# Fitting two helices to a cupin's strands

How can a small protein bury a patch of aromatic and aliphatic side chains while accommodating the charges at its rim? That is the problem posed by this cupin domain-containing protein from Bacteroidota, whose sequence here may represent a single domain.

Target: MQEITFPAGQTAPKHLHPCPVVGYIKSGSVLFQIEGQEAVILNEGDSFYEPRNTNILHFDNASKDQPMAFIAFYLKEDKEANVQII

Starting minibinder, 63 residues: SNQEETDLQLFLKILKKAFAKLMAILKNTKGGDEDTKAEIRRIIRMLKKKMARLLRQFLKEQN

Predicted complex (target, then binder):
Amino acid sequence: MQEITFPAGQTAPKHLHPCPVVGYIKSGSVLFQIEGQEAVILNEGDSFYEPRNTNILHFDNASKDQPMAFIAFYLKEDKEANVQII
Amino acid sequence: SNQEETDLQLFLKILKKAFAKLMAILKNTKGGDEDTKAEIRRIIRMLKKKMARLLRQFLKEQN
Repeated sequence: MQEITFPAGQTAPKHLHPCPVVGYIKSGSVLFQIEGQEAVILNEGDSFYEPRNTNILHFDNASKDQPMAFIAFYLKEDKEANVQII
Repeated sequence: SNQEETDLQLFLKILKKAFAKLMAILKNTKGGDEDTKAEIRRIIRMLKKKMARLLRQFLKEQN
């Protein structure tokens, strides 16, 4: 389990996870988009799921003024990496 | 300790919300994608084991 903080305005590059990820927004808001799905805003208290080997187009702090923090469970069964930049 | 109990309660809350999210996805999956359903069921089993382990650790620390 990891807690990660994005400063205001920070984006993530397009990526995938070789393992499933289940997460929780601890504070702030994030623009979240799985390829093939509509982008959504996740807020504090929302959970999210990133299926294994699925392109994540957006995981971006939705605020220009406030940081955001989230908890991620990397559900490994093998020696997979946590993230792969595409 | 009070810090360990607070951390345990936070982790259990997060795991319960993750479980509820996965159950909702499973219920709303189009029904034809059995590989997706099987993966979600596997993840739910893994989360249940994490919850059970955390509860056992909490009970052990209270004794």

The site consists of strands bearing the target's Val22, Tyr24, Tyr49, Ile71 and Phe73, and loops bearing Pro20, Arg52, Leu75 and Glu77. The binder meets it with two helices. All structures are computed, as is every verdict on whether binding rises, falls or holds; nothing is measured. Each candidate is built from and compared with the template, the best design so far.

## F11I and E39Y

Q: The binder's Phe11 rests on the target's Met1, and its Glu39 forms a salt bridge with Arg52. What follows from F11I and E39Y?

A: The candidate ranks far worse. No reliable bound structure emerges, so new contacts cannot be described. Losing an aromatic ring, a charge pair or both may be responsible.

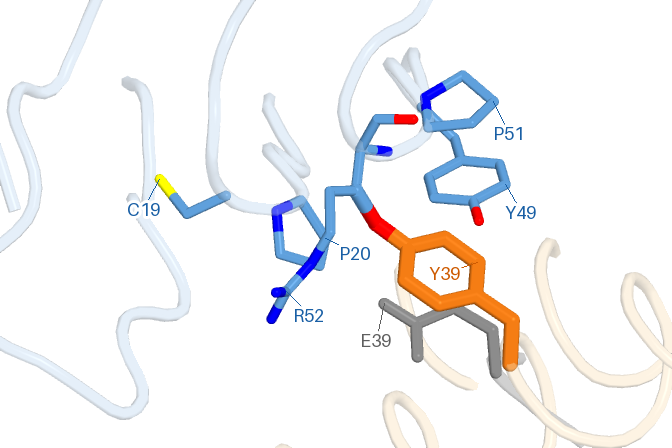
E39Y near the target's Tyr49 and Arg52, with the old side chain gray, the new one orange and target residues blue. Here and below, any dashes link polar atoms that lie close in one sampled model; some don't hold up in repeat predictions, and the text doesn't count them.

## L10F and I40L

Q: On the binder, Leu10 has no consistent target contact, while Ile40 leans on the target's Tyr49. How do L10F and I40L fare?

A: They rank better and make the new template. Phe10 reaches the target's Tyr24 and Ile71, and Leu40 stays on Tyr49, though binder Ile43 loses Leu75. The ring plausibly buries surface that leucine could not reach, but neither substitution is tested alone.

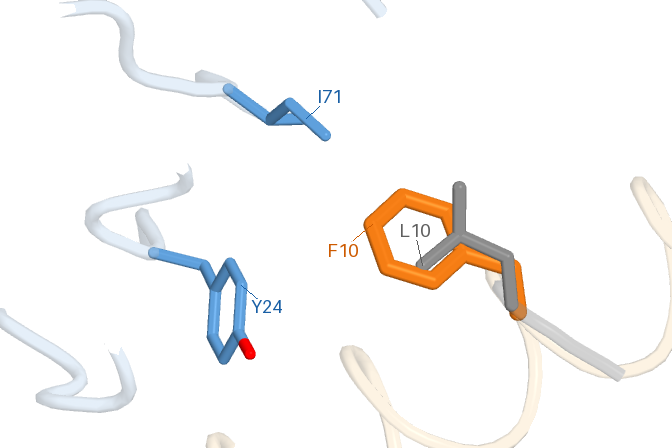
L10F beside the target's Tyr24 and Ile71.

## K13L and R42N

Q: Binder Lys13 grazes the target's Tyr24. Binder Arg42 packs against and salt-bridges Glu77, but lies near the similarly charged Arg52. What do K13L and R42N do?

A: This pair ranks worse. Leu13 finds no lasting partner, Asn42 hydrogen-bonds to Glu77, and binder Lys50 leaves Leu75. Giving up the salt bridge may cost more than relieving the repulsion saves.

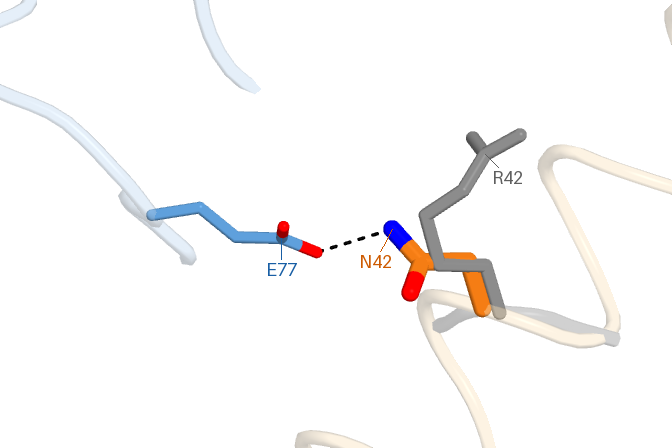
R42N with the target's Glu77.

## I25M and L40F

Q: The binder's Ile25 and Leu40 touch the target's Tyr49 from different helices. What happens with I25M and L40F?

A: The result ranks better and becomes the template. Both new residues still meet Tyr49, so the contacts alone do not explain the gain. A flexible methionine or an added ring might fit the tyrosine more closely.

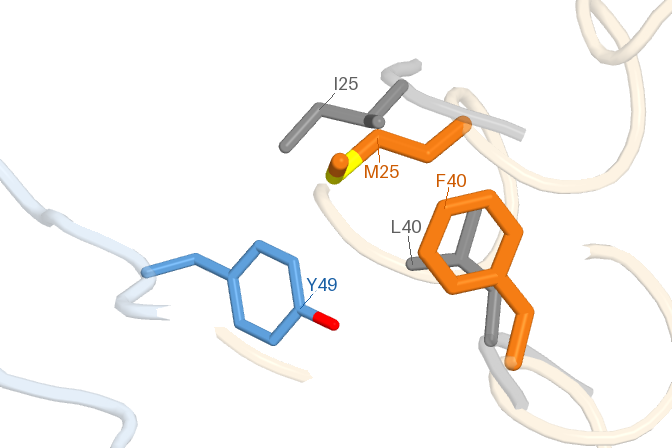
I25M and L40F around the target's Tyr49.

## K13F and I43V

Q: Binder Lys13 only brushes the target's Tyr24, and binder Ile43 covers Pro20 and Tyr49. Where do K13F and I43V lead?

A: To a candidate that ranks better, and both are carried forward. Phe13 packs against Tyr24, while Val43 keeps isoleucine's partners. The binder's Phe11, Glu39 and Leu47 gain packing with Phe73, Arg52 and Val22, respectively; its Arg42 and Lys50 lose packing with Glu77 and Leu75. A ring may reach Tyr24 where leucine did not, and the smaller valine may let the helices settle.

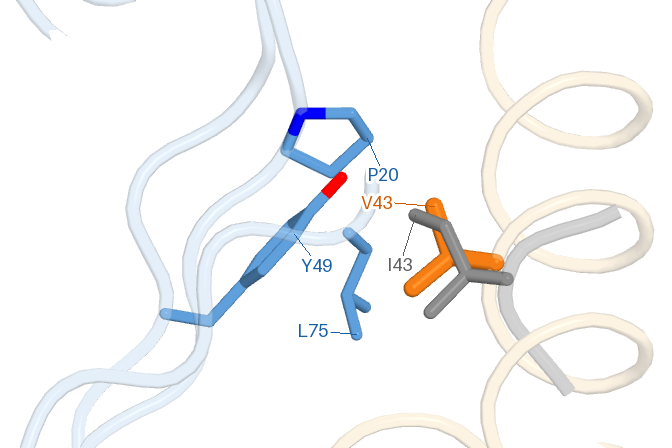
I43V among the target's Pro20, Tyr49 and Leu75.

## K17N and L22Y

Q: In helix 1, Lys17 lies against the target's Tyr24 and Leu22 against Tyr49. How does the template respond to K17N and L22Y?

A: The candidate ranks worse. Asn17 leaves Tyr24 and just skims Tyr49, which binder Tyr22 and Ala18 both touch. The binder's Phe13, Ile14 and Lys21 lose Tyr24, Ile71 and Phe48, respectively. A short polar residue at 17 or a bulky one at 22 may unseat the helix.

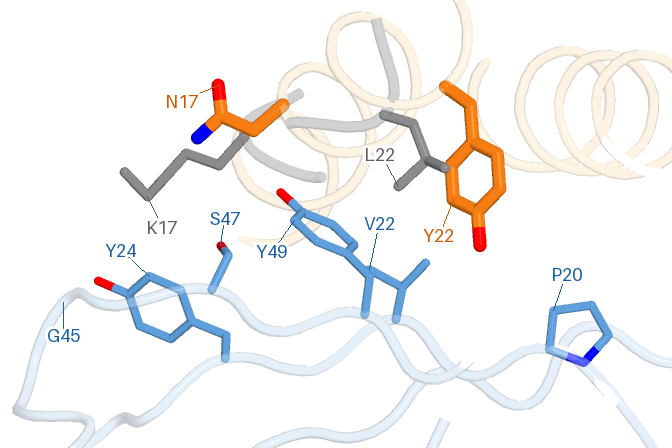
L22Y and K17N near the target's Val22, Tyr24 and Tyr49.

## A18I and T36H

Q: The binder's Ala18 sits on the target's Val22, while its Thr36 has no regular partner. What comes of A18I and T36H?

A: Together they rank far worse. His36 stays unengaged. Ile18 touches Val22, Gly23 and Phe73, but binder Phe10 loses Tyr24, Phe11 loses Phe73 and Ile14 loses Ile71. The branched side chain may prop helix 1 away from the strands.

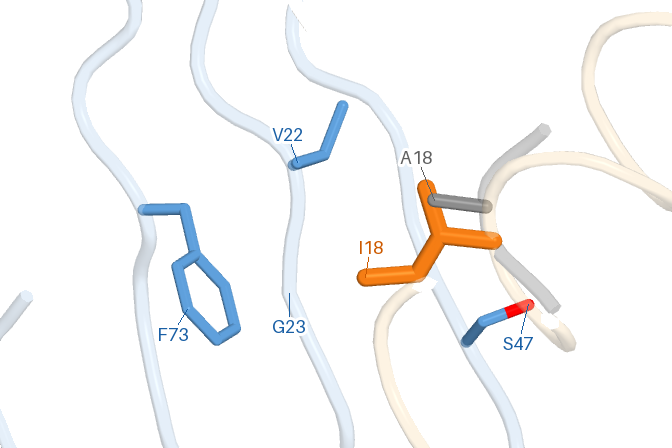
A18I facing the target's Val22, Gly23 and Phe73.

## A18I and K27A

Q: What if A18I, at the contact with the target's Val22, accompanies K27A, where the binder's lysine makes no stable target contact?

A: This candidate ranks worse. Ile18 meets Val22 and Gly23, and Ala27 remains uninvolved. The binder's Phe13, Ile14 and Lys21 come away from Tyr24, Ile71 and Phe48, again suggesting crowding at 18.

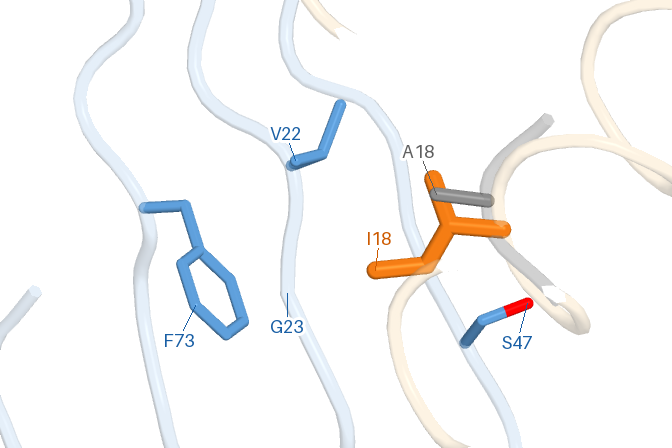
A18I by the target's Val22 and Gly23.

## L15V and R42K

Q: Binder Leu15 contacts the target's Phe73, and binder Arg42 sits near Arg52. What is the effect of L15V and R42K?

A: The design ranks worse. Val15 keeps Phe73, and Lys42, still near Arg52, salt-bridges Glu77. Binder Lys17 gains a hydrogen bond to the Gly45 backbone, but other packing reshuffles, with binder Leu47 losing Val22. The contacts give no clear cause; valine's shorter reach and weaker helix preference could contribute.

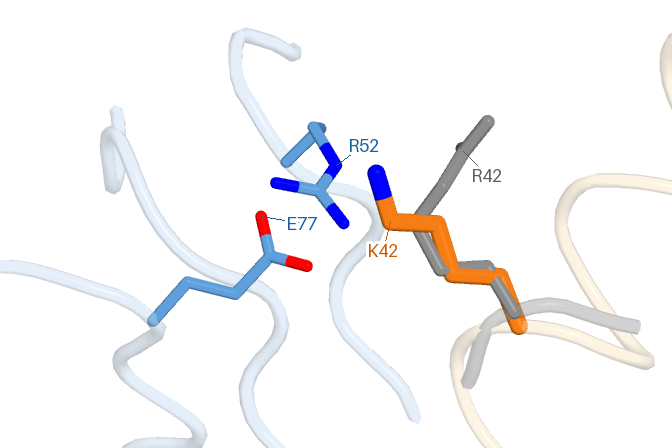
R42K with the target's Arg52 and Glu77.

## A18I and F40L

Q: The binder's Ala18 touches the target's Val22, and its Phe40 touches Tyr49. How do A18I and F40L compare with the template?

A: They rank worse. Leu40 retains Tyr49 and Ile18 adds Gly23 and Phe73, while binder Phe11 loses Phe73 and Leu47 loses Val22. Isoleucine seems to gain contacts at its neighbours' expense.

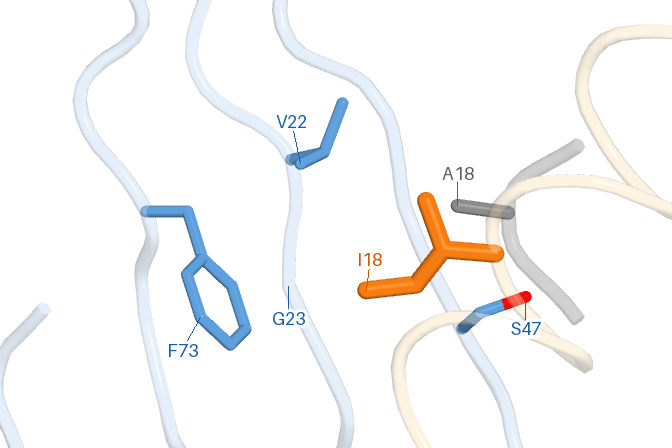
A18I near the target's Val22, Gly23 and Phe73.

## I14V and A18I

Q: Binder Ile14 spans the target's Tyr24, Ile71 and Phe73, one helical turn from Ala18 on Val22. What results from I14V with A18I?

A: The combination ranks far worse. Val14 misses Ile71, and Ile18 adds Gly23 and Phe73. Binder Phe10 gains Lys26, but Phe11 loses Phe73 and Leu47 loses Val22 and Leu75. Trimming position 14 apparently makes no useful room for bulk at 18.

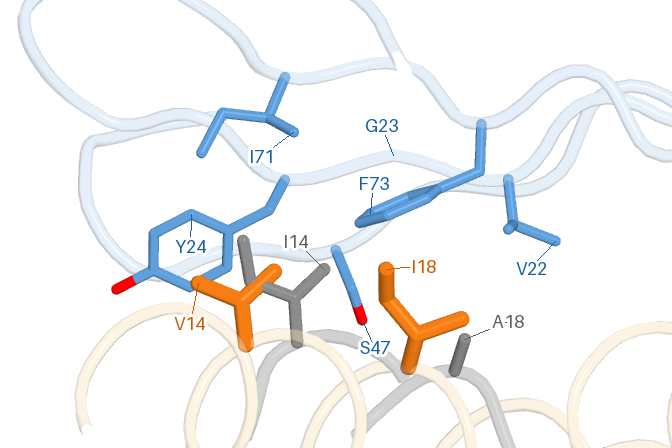
I14V and A18I over the target's Val22, Tyr24, Ile71 and Phe73.

## I14V and F40L

Q: Suppose I14V shortens the residue covering the target's Tyr24, Ile71 and Phe73, while F40L replaces the ring on Tyr49?

A: The ranking is about the same, and the template stays. Val14 loses Ile71 and Leu40 keeps Tyr49; binder Phe10 gains Lys26 while Leu47 leaves Val22 and Leu75. Both substitutions seem tolerable, which implicates A18I in their earlier pairings.

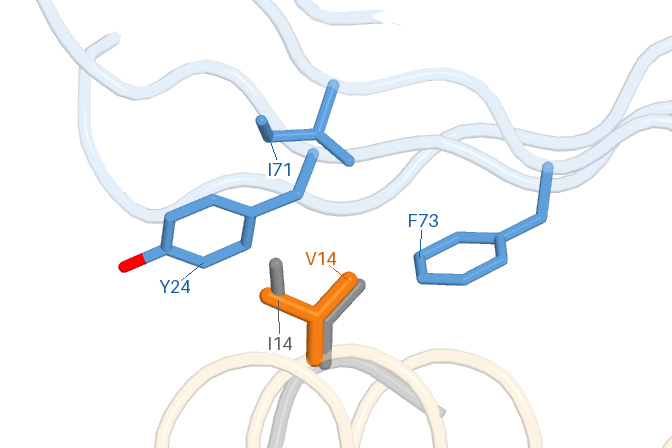
I14V with the target's Tyr24, Ile71 and Phe73.

## L22F and M46F

Q: Binder Leu22 meets the target's Tyr49, and binder Met46 lies along Leu75 and Glu77. How do L22F and M46F turn out?

A: The candidate ranks worse. Phe22 touches Val22 and Tyr49 on the target, while Phe46 keeps only Leu75. Among other shifts, binder Ala18 loses Val22 and Val43 trades Tyr49 for Leu75. As with tyrosine, a ring at 22 may crowd its neighbours, though Phe46 could also contribute.

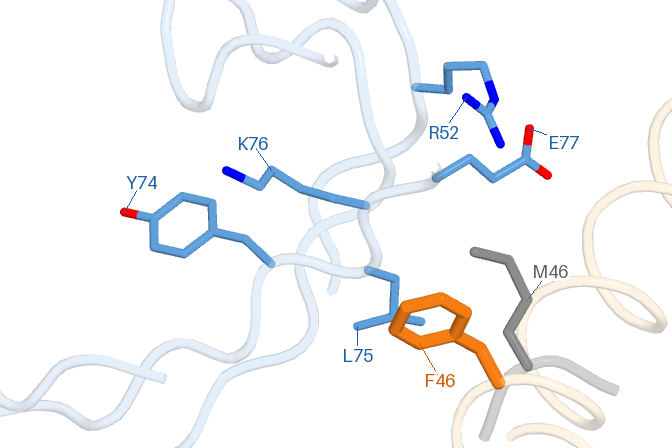
M46F beside the target's Leu75 and Glu77.

## T36H and F40L

Q: The binder's Thr36 lacks a steady partner, and its Phe40 rests on the target's Tyr49. What about T36H with F40L?

A: The ranking hardly moves, so neither is kept. His36 remains free and Leu40 holds Tyr49; binder Met46 gains Pro20 while Leu47 loses Val22 and Leu75. A ring at 40 looks optional, and T36H seems an unlikely main cause of the earlier drop with A18I.

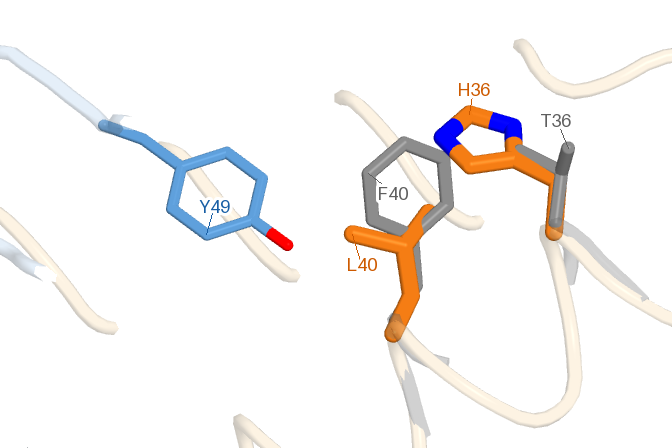
F40L and T36H, shown with the target's Tyr49.

## K17M and M46T

Q: Binder Lys17 packs against the target's Tyr24, and binder Met46 against Leu75 and Glu77. What do K17M and M46T bring?

A: The candidate ranks about level with the template, which is retained. Met17 keeps Tyr24 and Thr46 keeps only Leu75. Binder Lys50 gains Leu75, while some other helix 2 packing lapses. Methionine can mimic lysine's hydrocarbon stem, so reach may matter more than charge at 17.

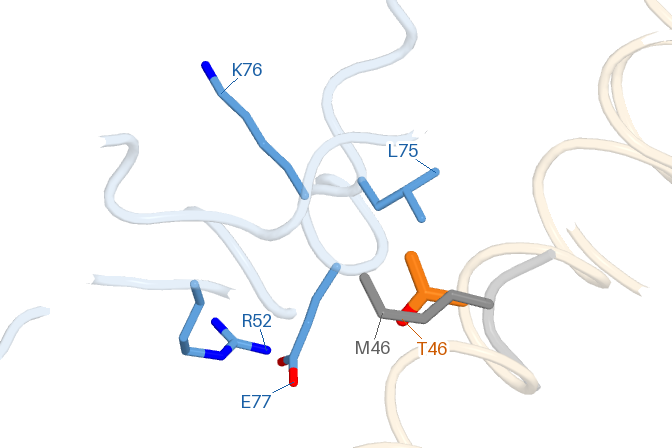
M46T near the target's Leu75 and Glu77.

## K17E and A18I

Q: The binder's Lys17 and Ala18 lie on the target's Tyr24 and Val22. How does K17E fare alongside A18I?

A: The pair ranks worse. Glu17 has no persistent contact, and Ile18 touches Val22, Gly23 and Ser47. The binder's Phe13, Ile14 and Lys21 lose Tyr24, Ile71 and Phe48. The same losses accompany A18I with K27A, so glutamate's share is uncertain.

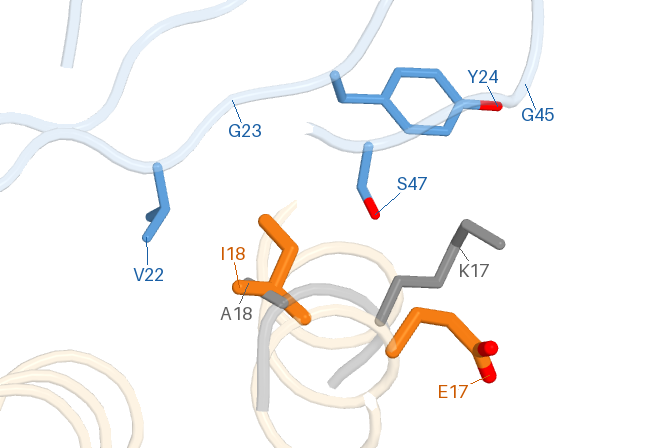
A18I and K17E near the target's Val22, Tyr24 and Ser47.

## N2Q and I14V

Q: Binder Asn2 has no settled target contact, whereas Ile14 touches Tyr24, Ile71 and Phe73. What follows from N2Q and I14V?

A: The ranking is essentially unchanged, and the template stands. Gln2 stays unengaged, Val14 gives up Ile71, and binder Phe10 picks up Lys26. Valine apparently covers enough of the two target rings.

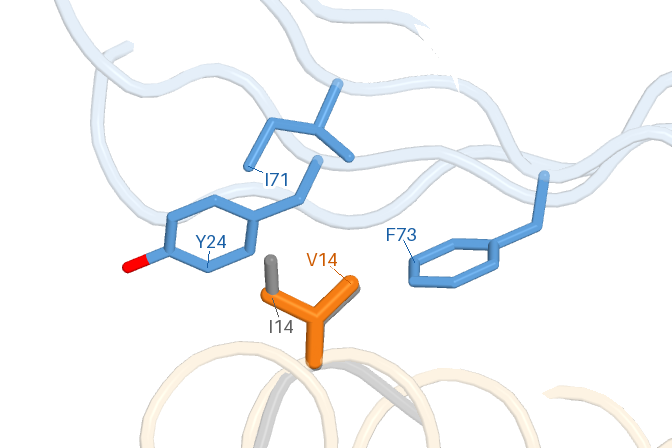
I14V against the target's Tyr24, Ile71 and Phe73.

## What the predictions favor

The best design carries L10F, K13F, I25M, I40F and I43V. It ranks far better than the start, and its interface is predicted with confidence.

Final design: SNQEETDLQFFLFILKKAFAKLMAMLKNTKGGDEDTKAEFRRVIRMLKKKMARLLRQFLKEQN

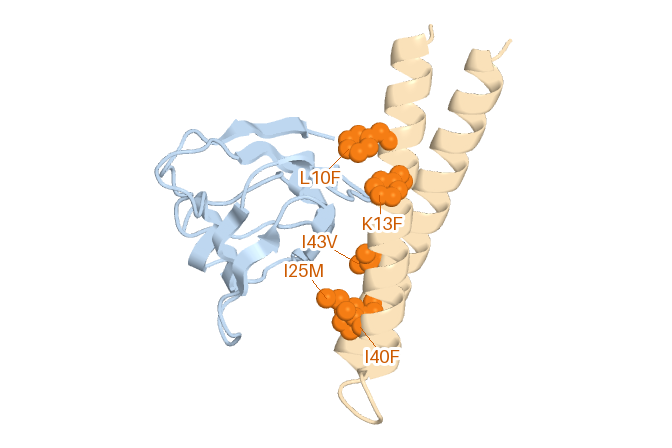
The final complex, with the target pale blue, the binder pale orange and side chains that differ from the start as orange spheres.

The predictions favor broad hydrophobic coverage of the strands. Around the target's Tyr24, that means aromatic rings at binder positions 10 and 13, isoleucine or valine at 14, and a long lysine or methionine at 17. The binder's Phe11 and Leu15 join position 14 on Phe73. The target's Tyr49 is enclosed by binder Leu22, Met25, Val43 and phenylalanine or leucine at 40. At the rim, binder Glu39 pairs with Arg52, while Met46 and Leu47 cover Leu75. Because substitutions came in pairs, these individual preferences remain inferences.

The clearest thing to avoid is isoleucine in place of the binder's small Ala18, over the target's Val22: every candidate carrying it ranks worse or far worse. More tentatively, the predictions discourage rings at binder position 22, asparagine or glutamate at 17, replacing Arg42, and giving up Phe11 and Glu39 together. Added bulk appears to help predicted binding where it reaches uncovered surface without displacing its neighbours.